Side-chain chemistry at a nanobody interface with a mycobacterial SnoaL-like protein

The site on this SnoaL-like domain-containing protein from Mycobacteriaceae posed a problem of mixed chemistry. Aliphatic and aromatic side chains from its helices, strands and loops lay among acidic and basic ones, so a binder had to cover nonpolar surface without stranding charges or hydrogen-bonding groups away from water.

Target sequence: MSSVADTVRRYVQLLGSGSADELTALFTHDATVEDPVGSGVRRGHDAIRELYRRIEKQDRAVELLSLHVNGAEAAFLARLTVITDGARISIDGIDVMAFDEHARITSMRAFWSPPG

Starting nanobody (VHH): QVQLQESGGGLVQAGGSLRLSCAASGNIRGILATGWYRQAPGKERELVASITYSGDTNYADSVKGRFTISRDNAKNTVYLQMNSLKPEDTAVYYCAAIRLEDPRLSRHGLILERYWGQGTQVTVSS

The two are predicted to dock like this:
Amino acid sequence: MSSVADTVRRYVQLLGSGSADELTALFTHDATVEDPVGSGVRRGHDAIRELYRRIEKQDRAVELLSLHVNGAEAAFLARLTVITDGARISIDGIDVMAFDEHARITSMRAFWSPPG
Amino acid sequence: QVQLQESGGGLVQAGGSLRLSCAASGNIRGILATGWYRQAPGKERELVASITYSGDTNYADSVKGRFTISRDNAKNTVYLQMNSLKPEDTAVYYCAAIRLEDPRLSRHGLILERYWGQGTQVTVSS
């Protein structure tokens, strides 16, 4: 139980300050990511790494606002803050994850409401 | 693709008030934030105030308590209410918008487009 929560906290920490390789290492080799829901499913480490390469070049912060764990599944609210030209833009999203017996992520589905 | 039109600038005496308006038109879906920047002669452009799509506001320390940013979504217009104006507030004020290139993508690694208005002069006489 605490291992699932630890993985979520590590994931959020890595979103703010980590590499795509470090983020990908939290996932099982056949894991799936749908981010956001409706955009198609990425399967396996190569596809997942490609997603997270996007964040390595951003000036960003990520904060875990709430986390709920039931068995080998978790749902959490995270706030991404991007700083550009002195302006701070915060974007909240909800992620739902499932885990294996070693608390590695087997699936992740992300939700956020873009403007407009 | 996004046009920003500023209005409301002018000459005002110290202690007075002005309200700037920034009307957005064109492809305005995906605007994450709108802000006011100012540039005085011989100085760099600086952020004055910003408001995000979720309503969060941010202010430069030099204007806190005197300026208020707000948004009217029905008119696609952002306002800067400037009270207790000082000669040091004299500058060209620019509206800027930050827009998502594609709102269907992950919130991680977003590609942002930046748009600027042409500026409006605010002059505060002592």
């Amino acid at each position: 139980m605490s291992s699932v929560a630890d993985t979520v906290r590590r994931y959020v920490q890595l979103l703010g300050s980590g590499s795509a390789d470090e983020l990908t290492a939290l996932f099982t080799h056949d894991a799936t990511v749908e981010d956001p829901v409706g955009s198609g499913v990425r399967r396996g480490h190569d596809a997942i790494r490609e997603l997270y390469r996007r964040i390595e070049k951003q000036d960003r912060a990520v904060e875990l606002l709430s986390l709920h764990v039931n068995g080998a599944e978790a749902a959490f609210l995270a706030r991404l803050t991007v700083i550009t030209d002195g302006a701070r833009i915060s974007i909240d999203g909800i992620d739902v994850m499932a885990f294996d017996e070693h608390a590695r992520i087997t699936s992740m589905r992300a939700f956020w409401s873009p403007p407009g | 693709q996004v046009q920003l039109q500023e209005s409301g600038g002018g000459l005002v005496q110290a202690g007075g008030s002005l309200r700037l308006s920034c009307a957005a038109s064109g492809n305005i879906r995906g605007i994450l934030a709108t802000g006011w920047y100012r540039q005085a002669p011989g100085k760099e452009r600086e952020l004055v105030a910003s408001i995000t799509y979720s309503g969060d506001t941010n202010y430069a320390d030099s204007v806190k308590g005197r300026f208020t940013i707000s948004r009217d979504n029905a008119k696609n217009t952002v306002y800067l209410q400037m009270n207790s104006l000082k000669p040091e507030d004299t500058a060209v004020y620019y509206c800027a918008a930050i827009r998502l290139e594609d709102p269907r993508l992950s919130r991680h690694g977003l590609i942002l487009e930046r748009y600027w208005g042409q500026g409006t002069q605010v002059t505060v006489s002592s």

All complexes described here were modelled, and their binding outcomes were predicted rather than measured. Residues are numbered sequentially along each chain, not by an antibody scheme. Mutations always refer to the binder, and target residues are identified as such. Each design was made from the running best, initially the starting nanobody, and compared with it.

1. G109E+R114F changed two CDR3 residues. G109 had only grazed target R54, I55 and Q58, while R114 had formed a salt bridge with target D85 and a hydrogen bond with T84. The variant was predicted to bind about as well and was not kept. E109 paired with target R42, contacted L51 and made a backbone hydrogen bond to R54, while F114 lay against target T84 and D85. Gaining one salt bridge may have offset losing another.

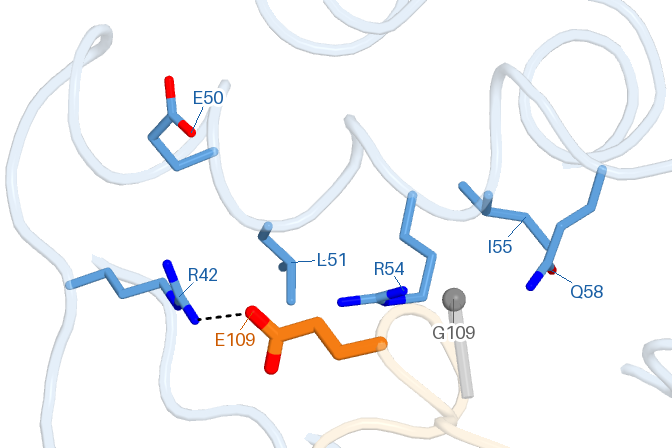
G109E near target R42, L51 and R54, with the old side chain in gray, the new one in orange and target residues in blue. Throughout, dashed lines are the polar contacts of just the one model drawn; the text goes by what most predictions agree on, which may be fewer bonds.

2. P103D+G109T replaced a CDR3 proline that had rested on target P114, along with the same glycine. Introduced into this binder, the pair was a large predicted setback. T109 reached target L51 and I55, but D103 found no stable partner, and binder L105 lost its backbone hydrogen bond to target W112. Removing the proline may have loosened the loop, although the mutations were not separated.

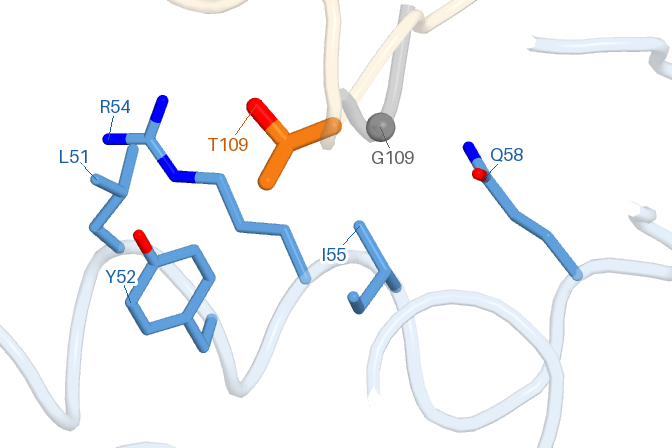
G109T with target L51, Y52, R54, I55 and Q58.

3. A33P+D56N altered a CDR1 alanine in contact with target I89 and a CDR2 aspartate that had brushed target S90. Once these mutations were made, the predicted interaction was severely undermined. No reliable pose emerged, so contacts could not explain the result. Proline may have distorted the CDR1 backbone.

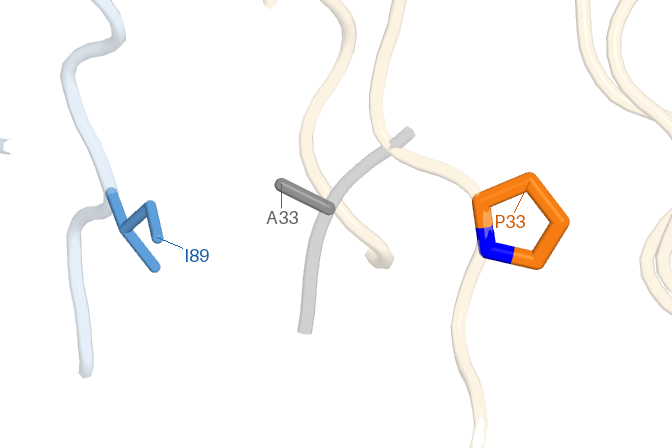
A33P beside target I89, with the variant laid onto the earlier design's pose.

4. I31D+L110F changed CDR1 I31, which had lightly touched target P115, and CDR3 L110, which had leaned on target W112 and hydrogen-bonded through its backbone to Q58. The variant lost much of its predicted affinity. Again the model could not place the binder with confidence, leaving it unclear whether the added charge or the larger ring was responsible.

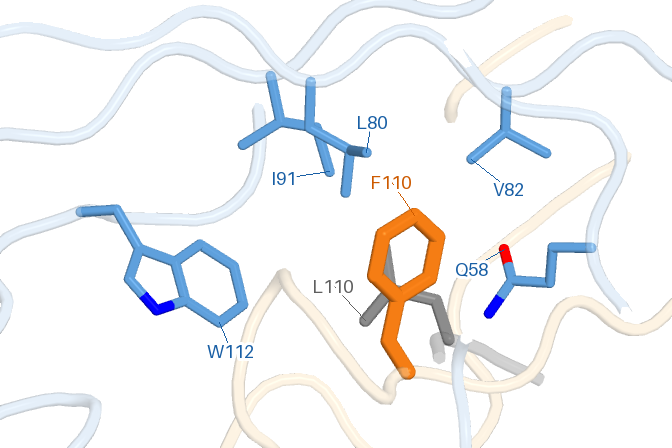
L110F among target Q58, L80, V82, I91 and W112.

5. T52E+R114K replaced a CDR2 threonine at the edge of target R88 and I89, and the arginine paired with target D85. For this variant, predicted binding improved, and it became the running best. E52 lay along target R88 and I89 and hydrogen-bonded to the backbone of S90, while K114 preserved the arginine's polar interactions. The longer reach of glutamate to this strand was the likelier source of the gain.

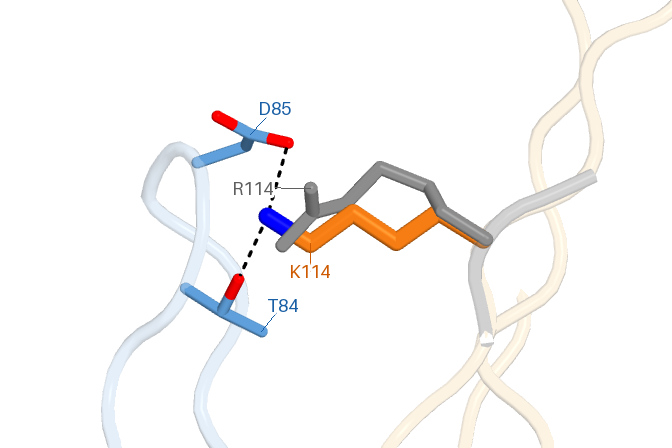
R114K beside target T84 and D85.

6. H108G+L110T cut back two CDR3 side chains. H108 had contacted target L15 and I55 and hydrogen-bonded to R60, and L110 had covered target W112. The variant was predicted to bind far worse. G108 barely reached the target, and T110 retained only the backbone bond to target Q58. Both mutations probably left nonpolar surface poorly covered.

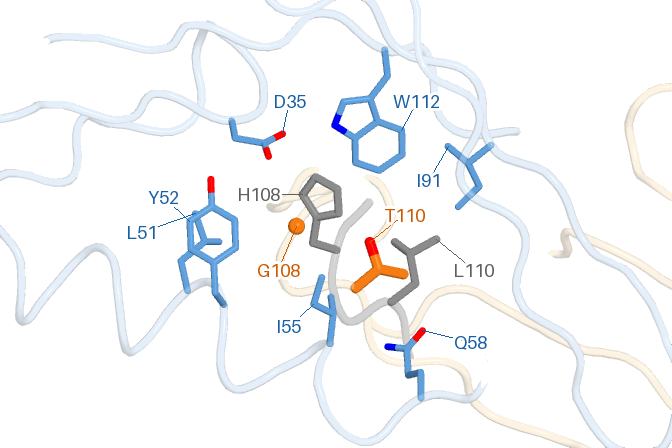
H108G+L110T with target D35, L51, Y52, I55, Q58, I91 and W112.

7. L100F+H108Y enlarged CDR3 L100, which had touched target W112, and the histidine beside target L15 and I55. Together they were a neutral change for predicted binding and were not retained. F100 spread across target W112, P114 and P115, whereas Y108 met target L15 and L80 but gave up I55 and R60. Larger rings appeared to fit here without a net benefit.

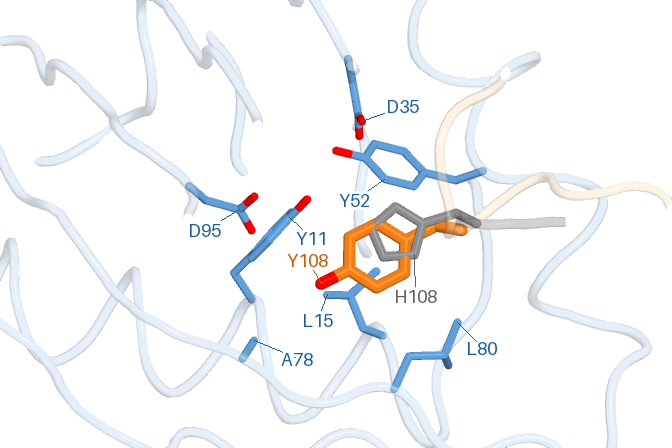
H108Y among target Y11, L15, Y52, L80 and D95.

8. G109E+L112F changed two CDR3 residues that had contributed little: G109 had skimmed the target around R54 and I55, and L112 had no persistent contact. With both in place, the predicted interaction was strengthened, giving a new running best. E109 again paired with target R42 and contacted L51, and F112 reached target I89. Binder H108 and I111 also gained contacts with target Y52 and R54, respectively. Unlike in the first design, the new salt bridge came with the one to target D85 intact, although the phenylalanine may equally have contributed.

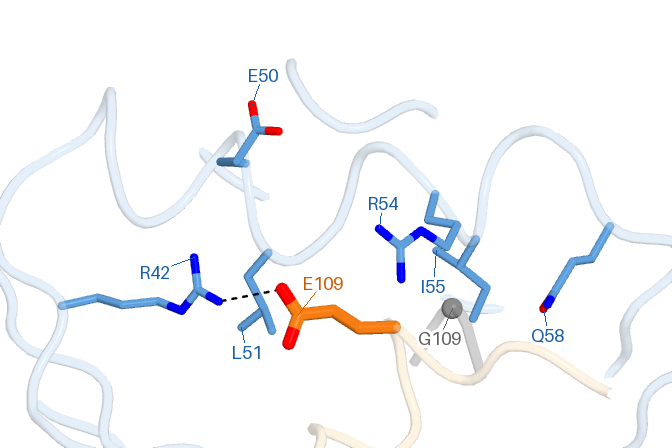
G109E with target R42, E50, L51, R54, I55 and Q58.

9. Y53S+L100P+K114F replaced CDR2 Y53, which had lain on target P115, L100 beside target W112, and the lysine paired with target D85. The variant gained predicted affinity and became the running best. S53 still touched target P115, P100 scarcely met W112, and F114 rested on T84 and D85. Binder F112 extended its contacts to target T84 and I91, and binder G30 formed a backbone hydrogen bond with target P115. The smaller residues may have let the loops settle differently, but no single mutation could be credited. The salt bridge to target D85 was evidently dispensable in this setting.

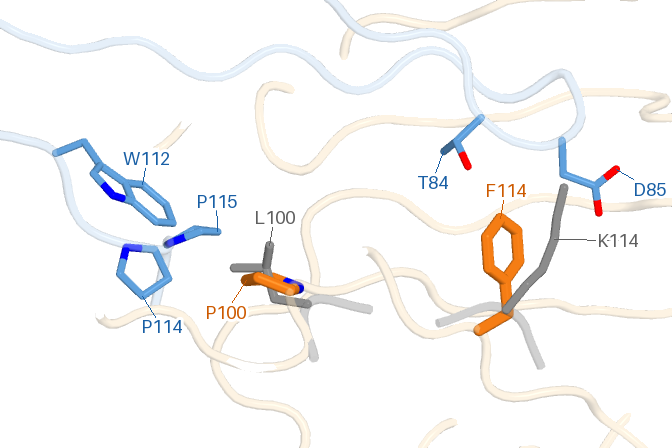
L100P+K114F with target T84, D85, W112, P114 and P115.

10. L105V+L110G shortened two CDR3 leucines that had engaged target W112, the first by a backbone hydrogen bond and the second by packing. For this variant, predicted binding deteriorated sharply. V105 kept its bond, but G110 lost the tryptophan, and binder E109 no longer paired with target R42. L110 may therefore have helped hold its neighbours in position.

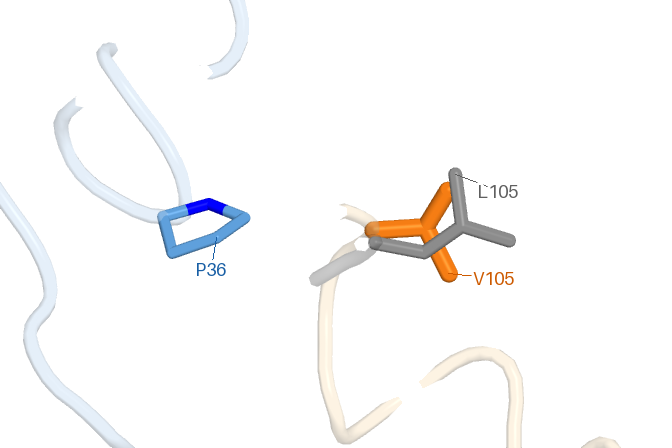
L105V beside target P36.

11. L105Y+F112L changed the leucine whose backbone bonded to target W112 and the phenylalanine spanning target V82, T84, I89 and I91. The variant was predicted to bind worse. Y105 preserved the hydrogen bond, while L112 reached only target T84 and I89. Leucine was probably too small to cover this largely nonpolar strand surface, though a cost from the tyrosine could not be excluded.

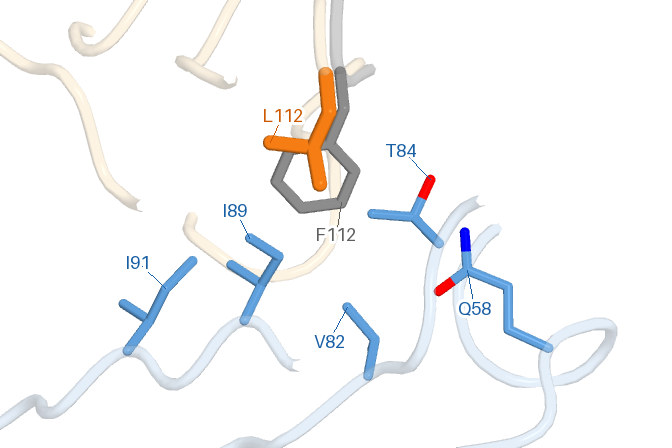
F112L with target Q58, V82, T84, I89 and I91.

12. S106W+R107K+L110G altered the centre of CDR3. S106 had hydrogen-bonded to target D35, R107 had lain against target I91, G93 and W112 while pairing with D95, and L110 had also contacted that tryptophan. The combination was a major setback for predicted binding. W106 lay instead by target I89, I91 and P115, K107 paired with target D35, and G110 made almost no contact. These changes of partner suggested a rearranged loop whose new contacts did not compensate for the old.

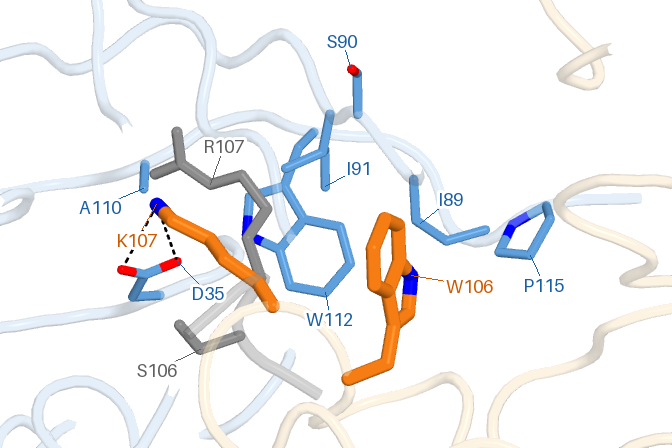
S106W+R107K with target D35, I89, I91, W112 and P115.

13. L32V+L105Y+L110A replaced CDR1 L32, which had touched target I89 and P115, and the two leucines engaging target W112. Once they were exchanged, the modelled interaction was greatly weakened. V32 and Y105 retained their predecessors' contacts, whereas A110 no longer reached the tryptophan. That loss was the most plausible cause, in keeping with the other small residues tried there.

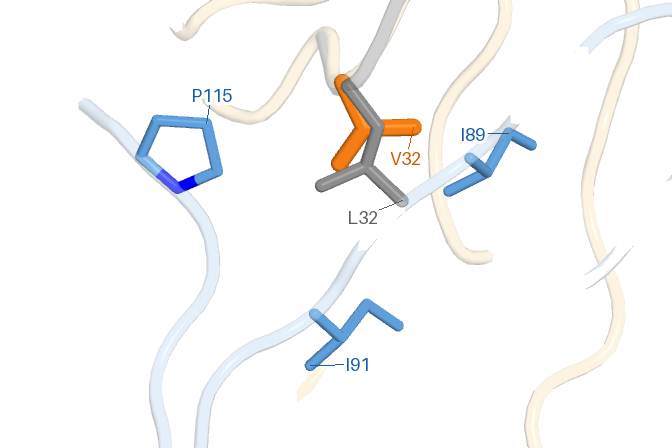
L32V beside target I89, I91 and P115.

14. E52I+P100W removed the glutamate that had contacted target R88 and I89 and bonded to both backbone and side chain of S90, and enlarged the proline at the margin of target W112. The variant lost substantial predicted affinity. I52 held no lasting contact. W100 covered target W112, P114 and P115, but binder G30, P103 and L105 lost their interactions with those residues. Isoleucine could not replace the hydrogen bonds, and the bulky indole may also have displaced nearby loop segments.

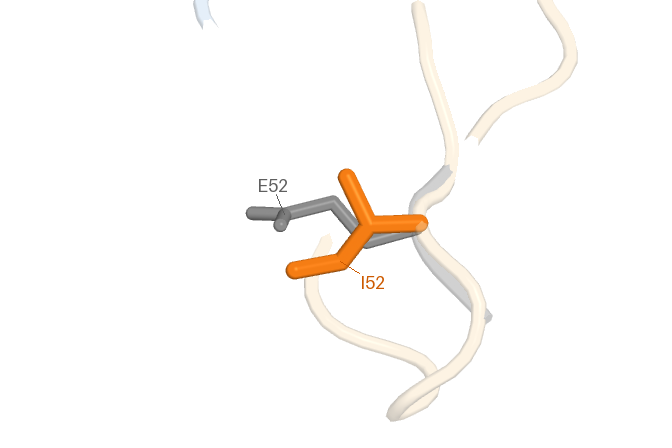
E52I, with the old binder laid onto the new pose and no target residue close enough to be drawn.

15. N58D+R104N+I111L changed CDR2 N58, adjacent to target R88, and two CDR3 residues: R104, which had grazed target P36 and S39, and I111, which had touched target R54. Predicted binding persisted essentially unchanged, and the running best stood. D58 formed a salt bridge with target R88, while N104 and L111 kept similar contacts. The new ion pair may have done little more than repay the cost of shedding water.

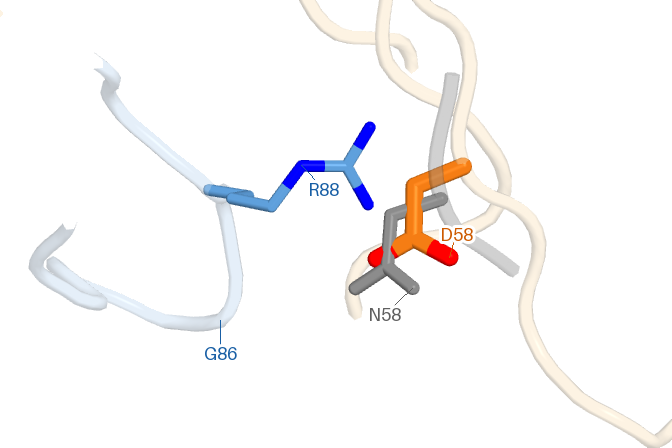
N58D beside target G86 and R88.

16. S50N+L110P replaced a CDR2 serine in slight contact with target R88 and the leucine on target W112. The variant was predicted to bind much worse. N50 touched target A87 and bonded to the backbone of R88, but P110 had no stable contact, and binder H108 and I111 lost interactions with target Y52, I55 and R54. Proline probably both removed the packing and bent this stretch of CDR3.

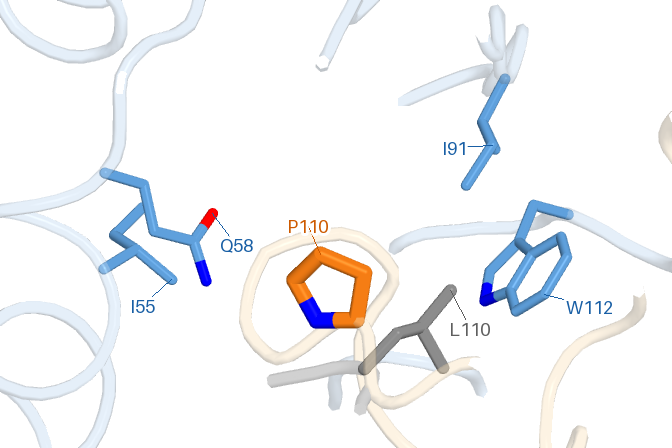
L110P with target I55, Q58, I91 and W112.

17. L110F+F112Y changed the leucine on target W112 and the phenylalanine over target V82, T84, I89 and I91. The pair was neutral for predicted binding and was not adopted. F110 contacted target W112 and I91 and made a backbone hydrogen bond to R54, while Y112 kept all its partners except I91. Position 110 thus seemed to accept another large hydrophobic residue. This cast suspicion on I31D in the fourth design, although the surrounding sequence had since changed.

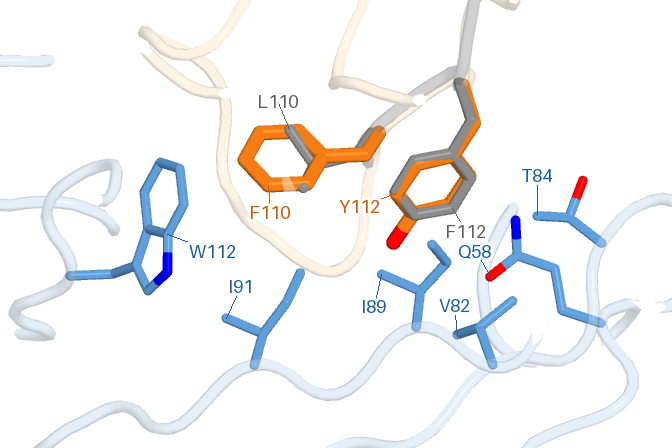
L110F+F112Y with target V82, T84, I89, I91 and W112.

18. R29K+L32D altered CDR1, where R29 had only brushed target P115 and G116 and L32 had contacted target I89 and P115. After these mutations, the predicted interaction was undermined. K29 had no regular partner. D32 stayed beside the same two residues, but binder G30 and S53 lost their hold on target P115. A carboxylate was probably ill suited to these nonpolar neighbours.

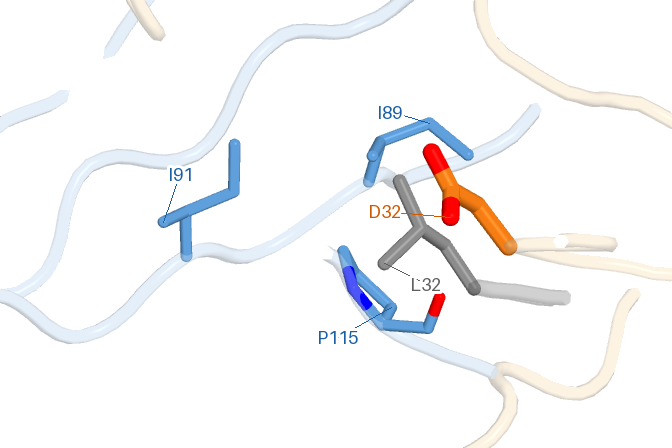
L32D beside target I89, I91 and P115.

The best design overall was the ninth, carrying T52E+Y53S+L100P+G109E+L112F+R114F. It was predicted to bind far better than the starting nanobody, with a confidently modelled interface.

Final sequence: QVQLQESGGGLVQAGGSLRLSCAASGNIRGILATGWYRQAPGKERELVASIESSGDTNYADSVKGRFTISRDNAKNTVYLQMNSLKPEDTAVYYCAAIRPEDPRLSRHELIFEFYWGQGTQVTVSS

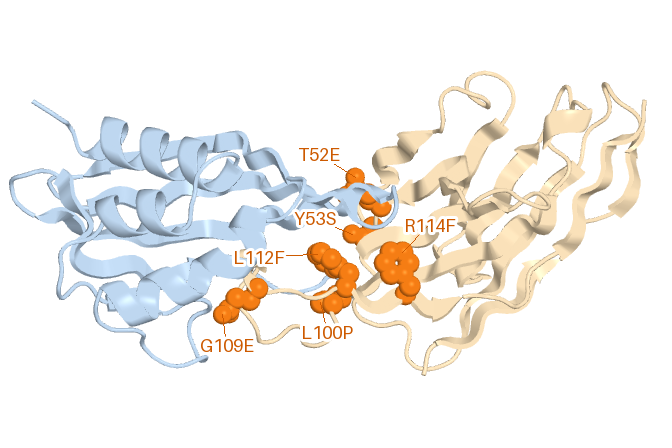
The final complex, with the target in pale blue, the binder in pale orange and side chains that differ from the start as orange spheres.

Because mutations always came in combination, preferences at single positions remained inferences. The predictions favoured an interface carried mainly by CDR3, with leucine or phenylalanine at 110 against target W112, an aromatic ring at 112 over target V82, T84 and I89, and a ring at 108 near target L15. Around this core they favoured glutamate at 52 for target S90, glutamate at 109 for target R42, and retention of S106 and R107 for target D35 and D95. L32 and P103 suited the nonpolar surface formed by target I89, P114 and P115, while position 114 accepted either a basic or an aromatic side chain.

The predictions most consistently disfavoured designs with a small residue or proline at 110. They also argued against designs placing aspartate at 31, 32 or 103, proline at 33, glycine at 108 or isoleucine at 52. Extra bulk at 100 and an added salt bridge from 58 brought no evident benefit, so new contacts appeared most useful when they left the central packing of CDR3 intact.